# Reshaping a minibinder against a bacterial UPF0237 protein

The target is the UPF0237 protein HMPREF9104_00473 from Lentilactobacillus kisonensis, or possibly one domain of it. Its site combines a helical stretch with several strands.

Target sequence: MKGTIVMKAVVTVVGHDQVGIVAKVSQKLAELKVNITDISQTLMHGDFTMMLMGEWNEKTTTFDSVKKGLEDLGKKTNLDIRIQRQELFDAISKTLVGHIGNQANFRYDSNDL

The starting minibinder, 93 residues long: SDEDEVSEEDVKALRELLREIVKNLYKVIKELGLFEEEEEIDIMPPLVNKKGQRILVTIVIDKEGIAVVKAERLRPGKPRKLLFIMIITGLNN

Predicted starting complex, target first:
């Protein structure tokens, strides 16, 4: 669909593992008309971390509406759910990669975000 | 204990890294025209150092070039612990 404005964003979910986290988040994103293009998750000793990439038509659902819907879900489920525009995520990622030098002290905990 | 504390060396390195991240974010947010008044950005996923210590960073940047950066230590089963709050100015220069 040429000429359609496609919003792209990264969603991160952090919290204690609980039944149905993936289903709850995926259902909320579907209700917001967000297409999930990638999911990565890690469970480490009871901690749950999920990162997903989503895209949608901003004329259907605005970024702020998606953000609010995810914030409301996070409050209901006691999960830390955050969303970031792809361009801002990329700017942070490029800076982190550029600081990998001789004594890089901090990194994302994942394969090639 | 010392094993639970984030070292002064790591805190210094984190502050230097965050200054660079904030400068780049300000430029991108401005170029994209995303400022209404301010923009809140979280570094996602959390950062981790070589000791496996996890740090959650929250950044608030306003259109006037002032940013407030909050860094918090994440520990399993414990409340978040504030490491520092840092104010960066002059981003619009």
């Amino acid at each position: 669909m040429k000429g359609t404005i496609v919003m792209k964003a990264v969603v991160t979910v952090v919290g204690h593992d609980q039944v149905g986290i993936v289903a709850k988040v995926s259902q909320k994103l579907a209700e917001l008309k967000v297409n999930i293009t990638d999911i990565s998750q890690t469970l480490m000793h009871g901690d749950f971390t999920m990162m997903l990439m989503g895209e949608w038509n901003e004329k259907t659902t605005t970024f702020d509406s998606v953000k609010k819907g995810l914030e409301d879900l996070g409050k209901k489920t006691n999960l830390d759910i955050r969303i970031q525009r792809q361009e801002l995520f990329d700017a942070i990622s490029k800076t982190l990669v550029g600081h990998i030098g001789n004594q890089a002290n901090f990194r994302y905990d994942s394969n090639d975000l | 204990s010392d094993e639970d504390e984030v070292s002064e060396e790591d805190v210094k390195a984190l502050r230097e890294l965050l200054r660079e991240i904030v400068k780049n974010l300000y430029k991108v947010i401005k170029e994209l025209g995303l400022f209404e008044e301010e923009e809140e950005i979280d570094i996602m996923p959390p950062l981790v150092n070589k000791k496996g210590q996890r740090i959650l960073v929250t950044i608030v940047i306003d259109k006037e070039g002032i940013a407030v950066v909050k860094a918090e230590r994440l520990r399993p089963g414990k409340p978040r612990k504030l490491l520092f709050i840092m104010i960066i100015t002059g981003l619009n220069n």

The binder's first helix lies along target L88, I92, T95 and H99, while its first strand runs past target R82 toward F106, R107 and Y108. Every structure and binding verdict here comes from computation rather than experiment. Each candidate is built from, and compared with, the best design so far, called the parent sequence.

## 1. L25->E/I29->P

Should L25->E/I29->P be made, recognition of the target is predicted to deteriorate. Binder L25 rests against target L88 and I92; glutamate leaves L88 and hydrogen bonds to target T95. Proline still touches target L88, but lacks the backbone NH that helices rely on. Either a misplaced charge or a strained helix could be responsible.

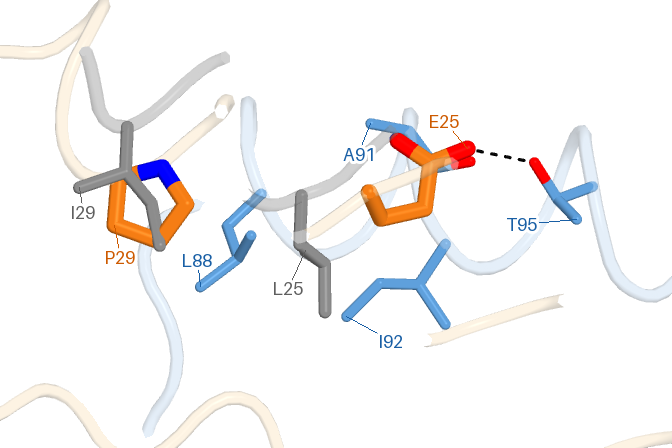
L25->E/I29->P near target L88, A91, I92 and T95, with old side chains gray, new ones orange and target residues blue. Here and below, any dashes link polar atoms that lie close in one sampled model; a bond that most other predictions lack is treated as absent in the text.

## 2. L17->A/L47->P

L17->A/L47->P is flagged in the model as probably looser than the parent sequence. Alanine gives up the helix leucine's packing against target L96 and H99. In the strand, proline trades target L96, F106 and Y108 for I100. Both substitutions uncover the same largely nonpolar patch, which plausibly explains the decline.

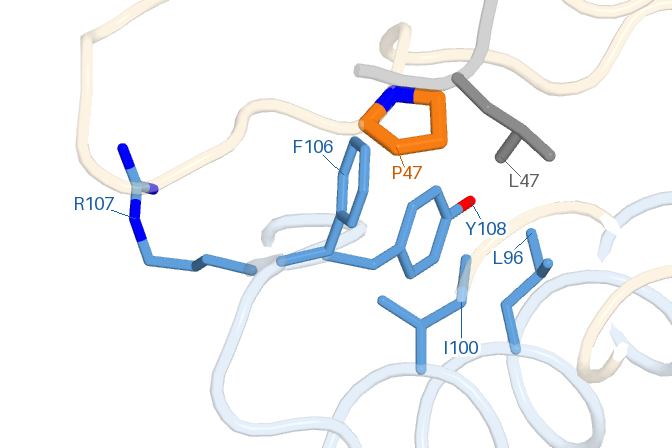
L47->P with target L96, I100, F106, R107 and Y108.

## 3. A13->I/L47->K

When A13->I/L47->K is applied, modelled contact with the target should weaken sharply. Isoleucine meets target H99 and F106 instead of N105, lysine abandons target L96, F106 and Y108, and the binder shifts. A charge likely suits that oily patch poorly, though the bulkier helix residue may contribute.

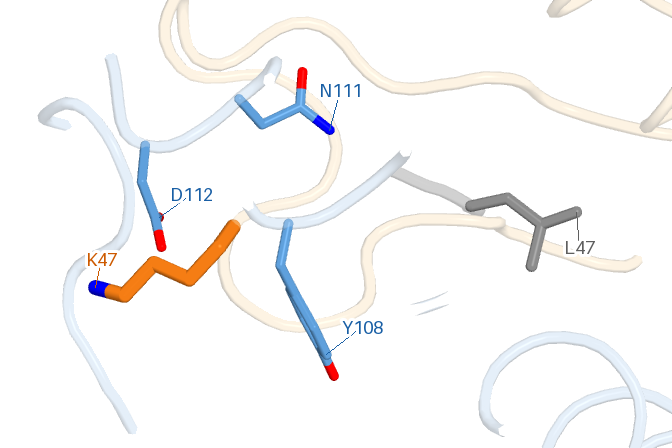
L47->K with target Y108, N111 and D112, the old binder laid onto the new pose.

## 4. L25->Y/R80->H

Should L25->Y/R80->H be made, recognition is expected to worsen. Tyrosine keeps leucine's contacts with target L88 and I92, while histidine drops a binder loop's salt bridge to target D80. The contacts do not settle the cause, but the larger ring may fit awkwardly between the helices.

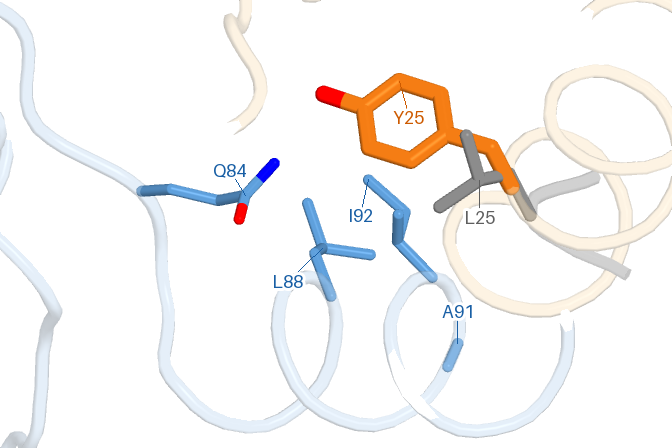
L25->Y beside target Q84, L88, A91 and I92.

## 5. L25->V/L34->F

The prediction flags L25->V/L34->F as probably indistinguishable from the parent sequence, which stays in place. The shorter valine holds target I92 but loses L88. Phenylalanine, in the loop after the helix, keeps target R85 and adds L88, so one substitution may compensate for the other.

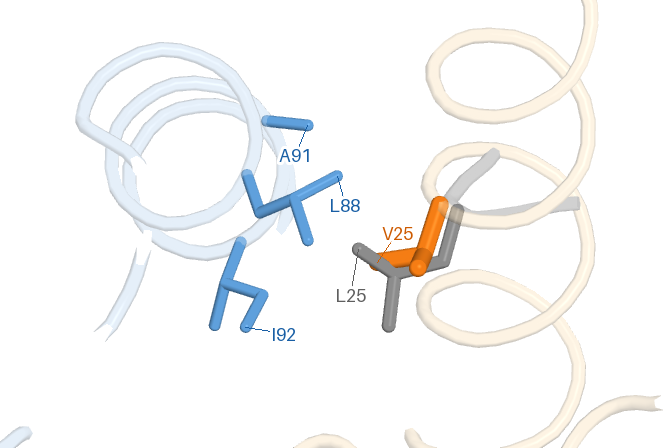
L25->V beside target L88, A91 and I92.

## 6. D42->Y/M44->W

When D42->Y/M44->W is applied, predicted binding should persist about unchanged, and the pair is not kept. Tyrosine forfeits the strand's salt bridge to target R82 and a backbone hydrogen bond to target Q84. Tryptophan extends methionine's reach from target T12 and R82 to V14 and D80. That broader coverage, with new loop salt bridges to target R85, may offset the loss.

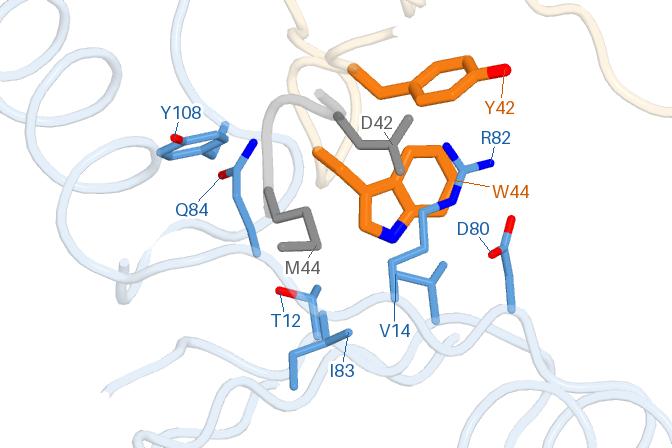
D42->Y/M44->W with target T12, V14, D80, R82 and Q84.

## 7. L14->A/N49->E

Should L14->A/N49->E be made, computed recognition will deteriorate. Binder L14, in the helix, and N49, in the strand, both lean on target F106. Neither replacement finds a lasting partner, and the binder moves, suggesting that cradling this aromatic ring helps hold it in position.

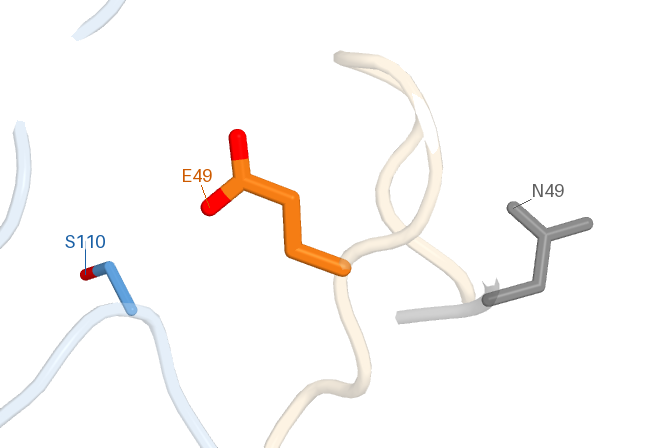
N49->E near target S110, the old binder laid onto the new pose.

## 8. I21->M/R54->K

I21->M/R54->K is flagged as probably level with the parent sequence in predicted binding, and is not adopted. Methionine keeps target I92 and T95 and reaches L96, preserving a nonpolar helix face. In the second strand, lysine forms a salt bridge with target D109, where arginine only grazes target V14 and D47. New contacts need not bring a net gain.

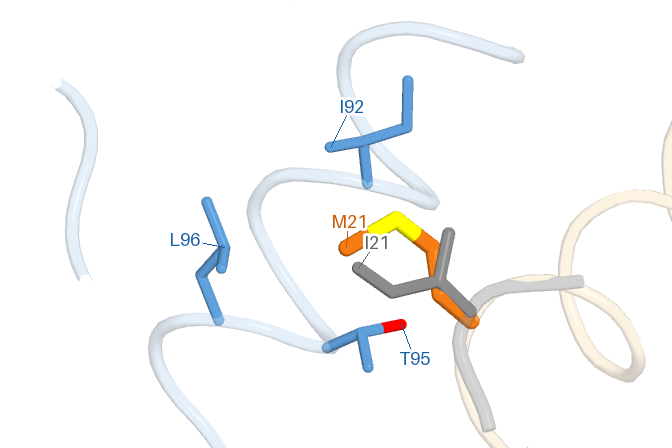
I21->M with target I92, T95 and L96.

## 9. L14->K/L17->Y

When L14->K/L17->Y is applied, contact with the target is expected to weaken greatly. Lysine lets go of target F106, tyrosine keeps target H99 but loses L96, and the binder settles differently. A charge and a bulky ring together probably spoil the helix's nonpolar face.

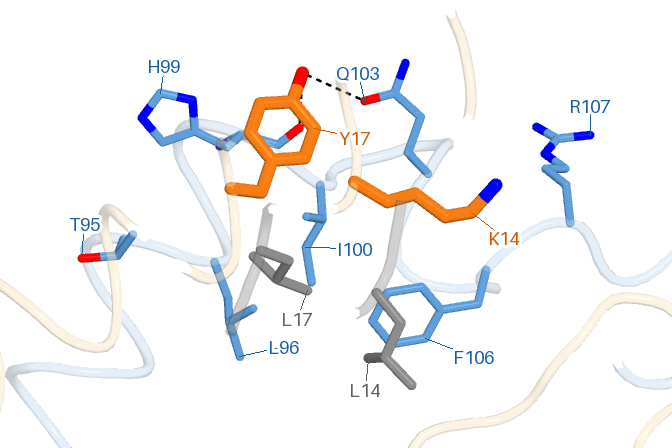
L14->K/L17->Y with target L96, H99, I100 and F106.

## 10. E20->A/L32->F

Should E20->A/L32->F be made, modelled recognition will continue much as before, so the parent sequence stands. Alanine loses glutamate's hydrogen bond to target H99 and most of its contact with target T95, suggesting that these are dispensable. Farther along the helix, phenylalanine simply takes leucine's place against target E87.

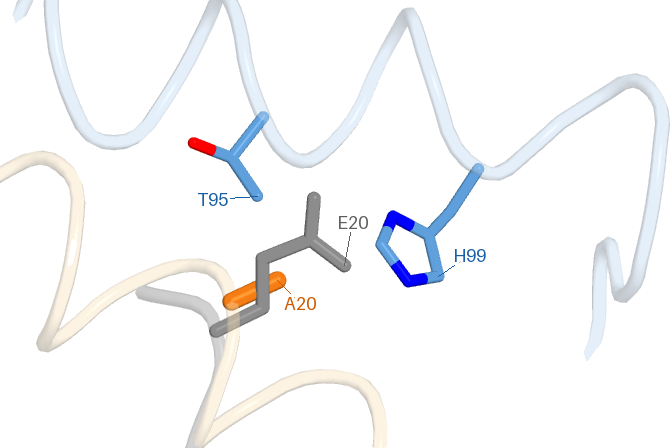
E20->A beside target T95 and H99.

## 11. L17->V/R80->W

The model flags L17->V/R80->W as probably indistinguishable from the parent sequence, which is retained. Valine keeps target H99, and binder I21 picks up the contact it loses with target L96. Tryptophan gives up the salt bridge to target D80. That bridge thus looks optional, pointing to tyrosine as the likelier problem in candidate 4.

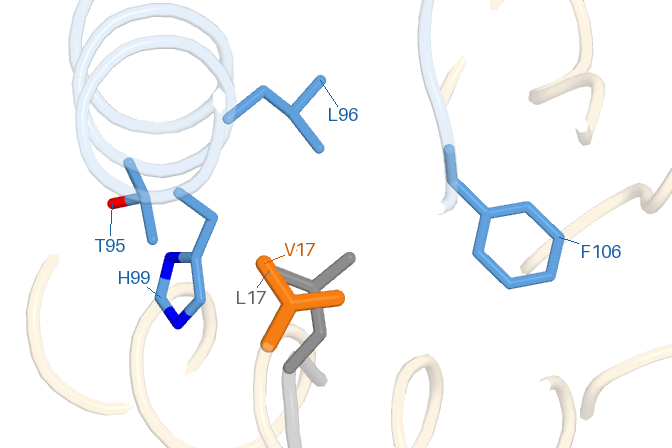
L17->V with target T95, L96, H99 and F106.

## 12. E3->D/E39->P

When E3->D/E39->P is applied, predicted contact with the target should strengthen, and this becomes the parent sequence. Neither loop position steadily touches the target, before or after. Nearby, however, binder E38 gains a salt bridge to target R85, and binder E38 and I41 settle against target L88. Proline may restrict the loop to a helpful shape, although its effect is not isolated.

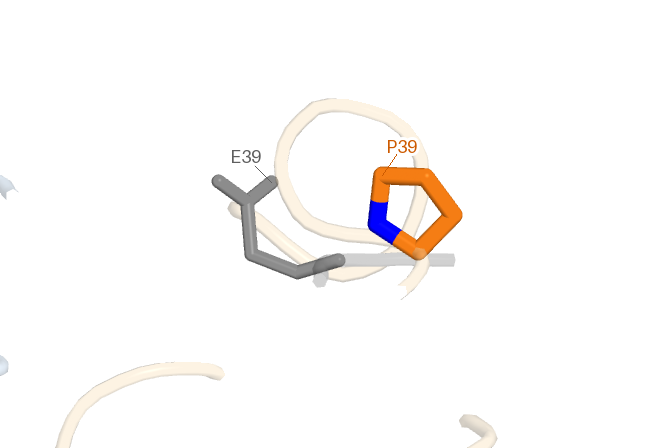
E39->P, with no target residue close enough to draw.

## 13. N24->A/L34->Q

Should N24->A/L34->Q be made, recognition is predicted to decline. Alanine removes the helix's hydrogen bond to target T95. Glutamine stays against target R85 and adds a hydrogen bond to it, which apparently cannot repay the loss of the asparagine, the leucine's nonpolar surface, or both.

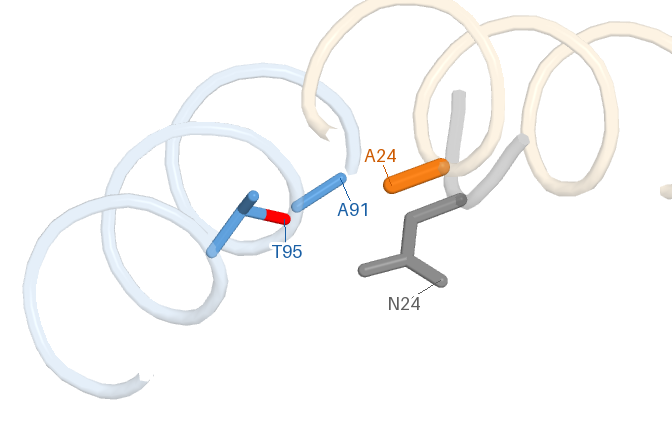
N24->A beside target A91 and T95.

## 14. I43->M/L47->K

I43->M/L47->K is flagged in the prediction as probably far looser than the parent sequence. Beforehand, binder I43 touches target I92, and binder L47 nestles among target L96, F106 and Y108. The candidate cannot be placed reliably, so its contacts are unknown. The same lysine appears in candidate 3, making it the leading suspect.

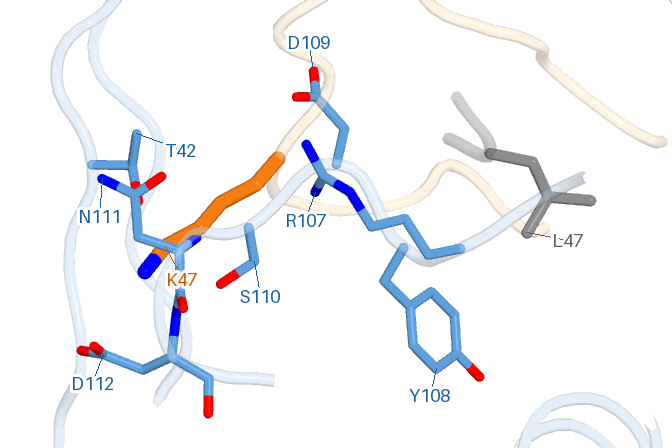
L47->K near target R107, Y108 and D109, the candidate laid onto the earlier design's pose.

## 15. V28->I/P45->G

When V28->I/P45->G is applied, modelled contact should strengthen, and both substitutions join the parent sequence. Isoleucine meets target A91 in place of E87 and L88. Glycine surrenders proline's packing against target M51 and only brushes target Y108. Elsewhere, binder L17 gains target F106 and binder L34 gains target L88. The direct contacts do not explain the gain; a more flexible strand may let the whole interface seat better.

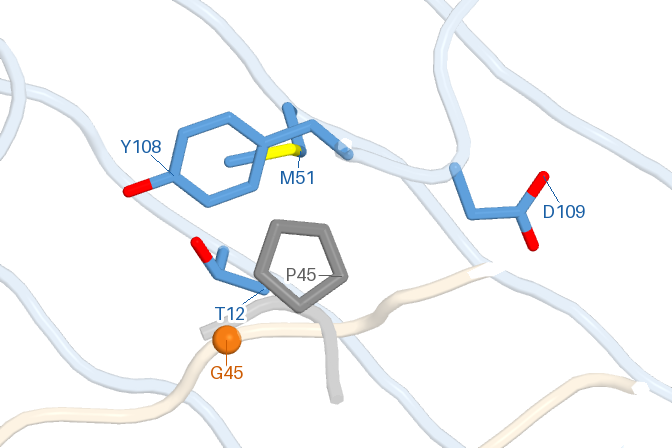
P45->G with target T12, M51, Y108 and D109.

## 16. L34->D/P76->L

Should L34->D/P76->L be made, recognition is expected to deteriorate severely. Aspartate swaps packing against target R85 and L88 for a salt bridge to that arginine, while binder E37 and E38 lose theirs. It may be competing within an already acidic loop. In another loop, the new leucine touches target H45 instead of target M44, which could also matter.

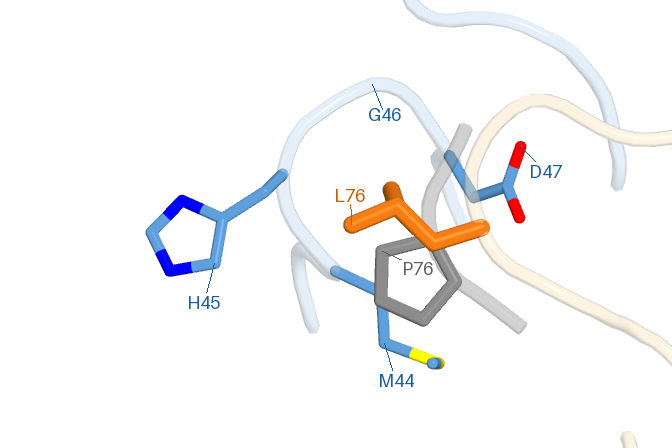
P76->L beside target M44, H45, G46 and D47.

## 17. L17->H/I29->W

The model flags L17->H/I29->W as probably much looser than the parent sequence. Histidine hydrogen bonds to target H99 but loses target L96 and F106. Tryptophan, despite its size, hardly reaches target L88, where isoleucine sits well. Nonpolar packing thins at two points along the helix, the likely cost.

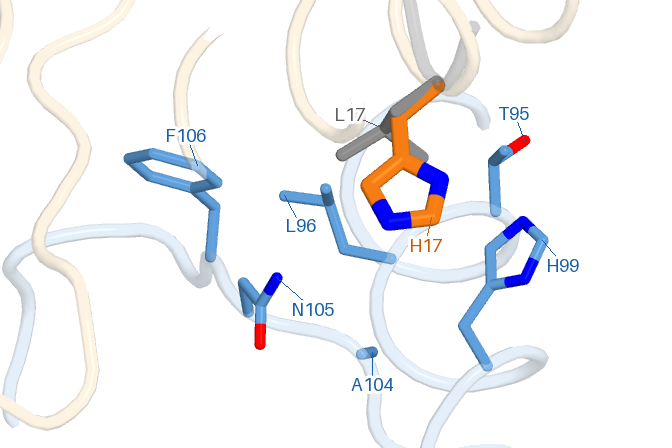
L17->H with target T95, L96, H99 and F106.

## The final design and what this target wants

The best design overall is candidate 15, carrying E3->D/V28->I/E39->P/P45->G. It is predicted to bind far better than the start, with a confidently modelled interface.

Final sequence: SDDDEVSEEDVKALRELLREIVKNLYKIIKELGLFEEEPEIDIMGPLVNKKGQRILVTIVIDKEGIAVVKAERLRPGKPRKLLFIMIITGLNN

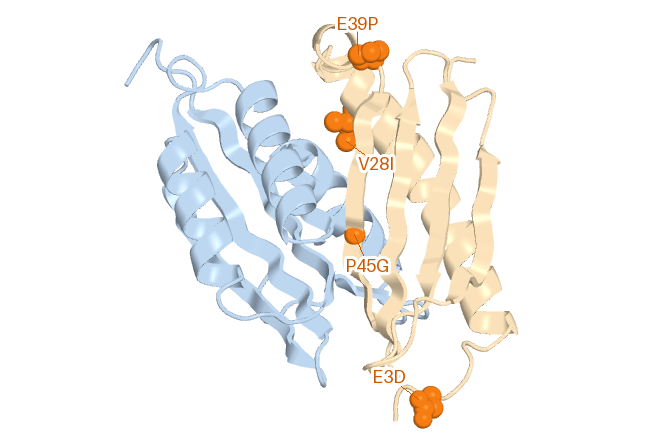
The final complex, with the target pale blue, the binder pale orange and side chains that differ from the start as orange spheres.

The predictions favor a helix with medium-sized nonpolar side chains: binder L14 and L17 against target F106 and its neighbors, and binder I21, L25, I28 and I29 along the target helix from L88 to T95. Binder N24 adds a hydrogen bond to target T95. Methionine at binder position 21 and valine at 17 or 25 appear tolerable.

Beyond the helix, they favor leucine at binder position 47, beside the backbone pairing of binder V48 with target R107, and a nonpolar residue at binder position 34. Acidic binder E37 and E38 complement target R85. Proline at binder position 39 and glycine at 45 may help through backbone shape.

The predictions disfavor charges at binder positions 14, 25, 34 and 47, aromatic rings at 17, 25 and 29, and proline at 29 or 47. Because every substitution comes paired with another, each of these preferences remains an inference.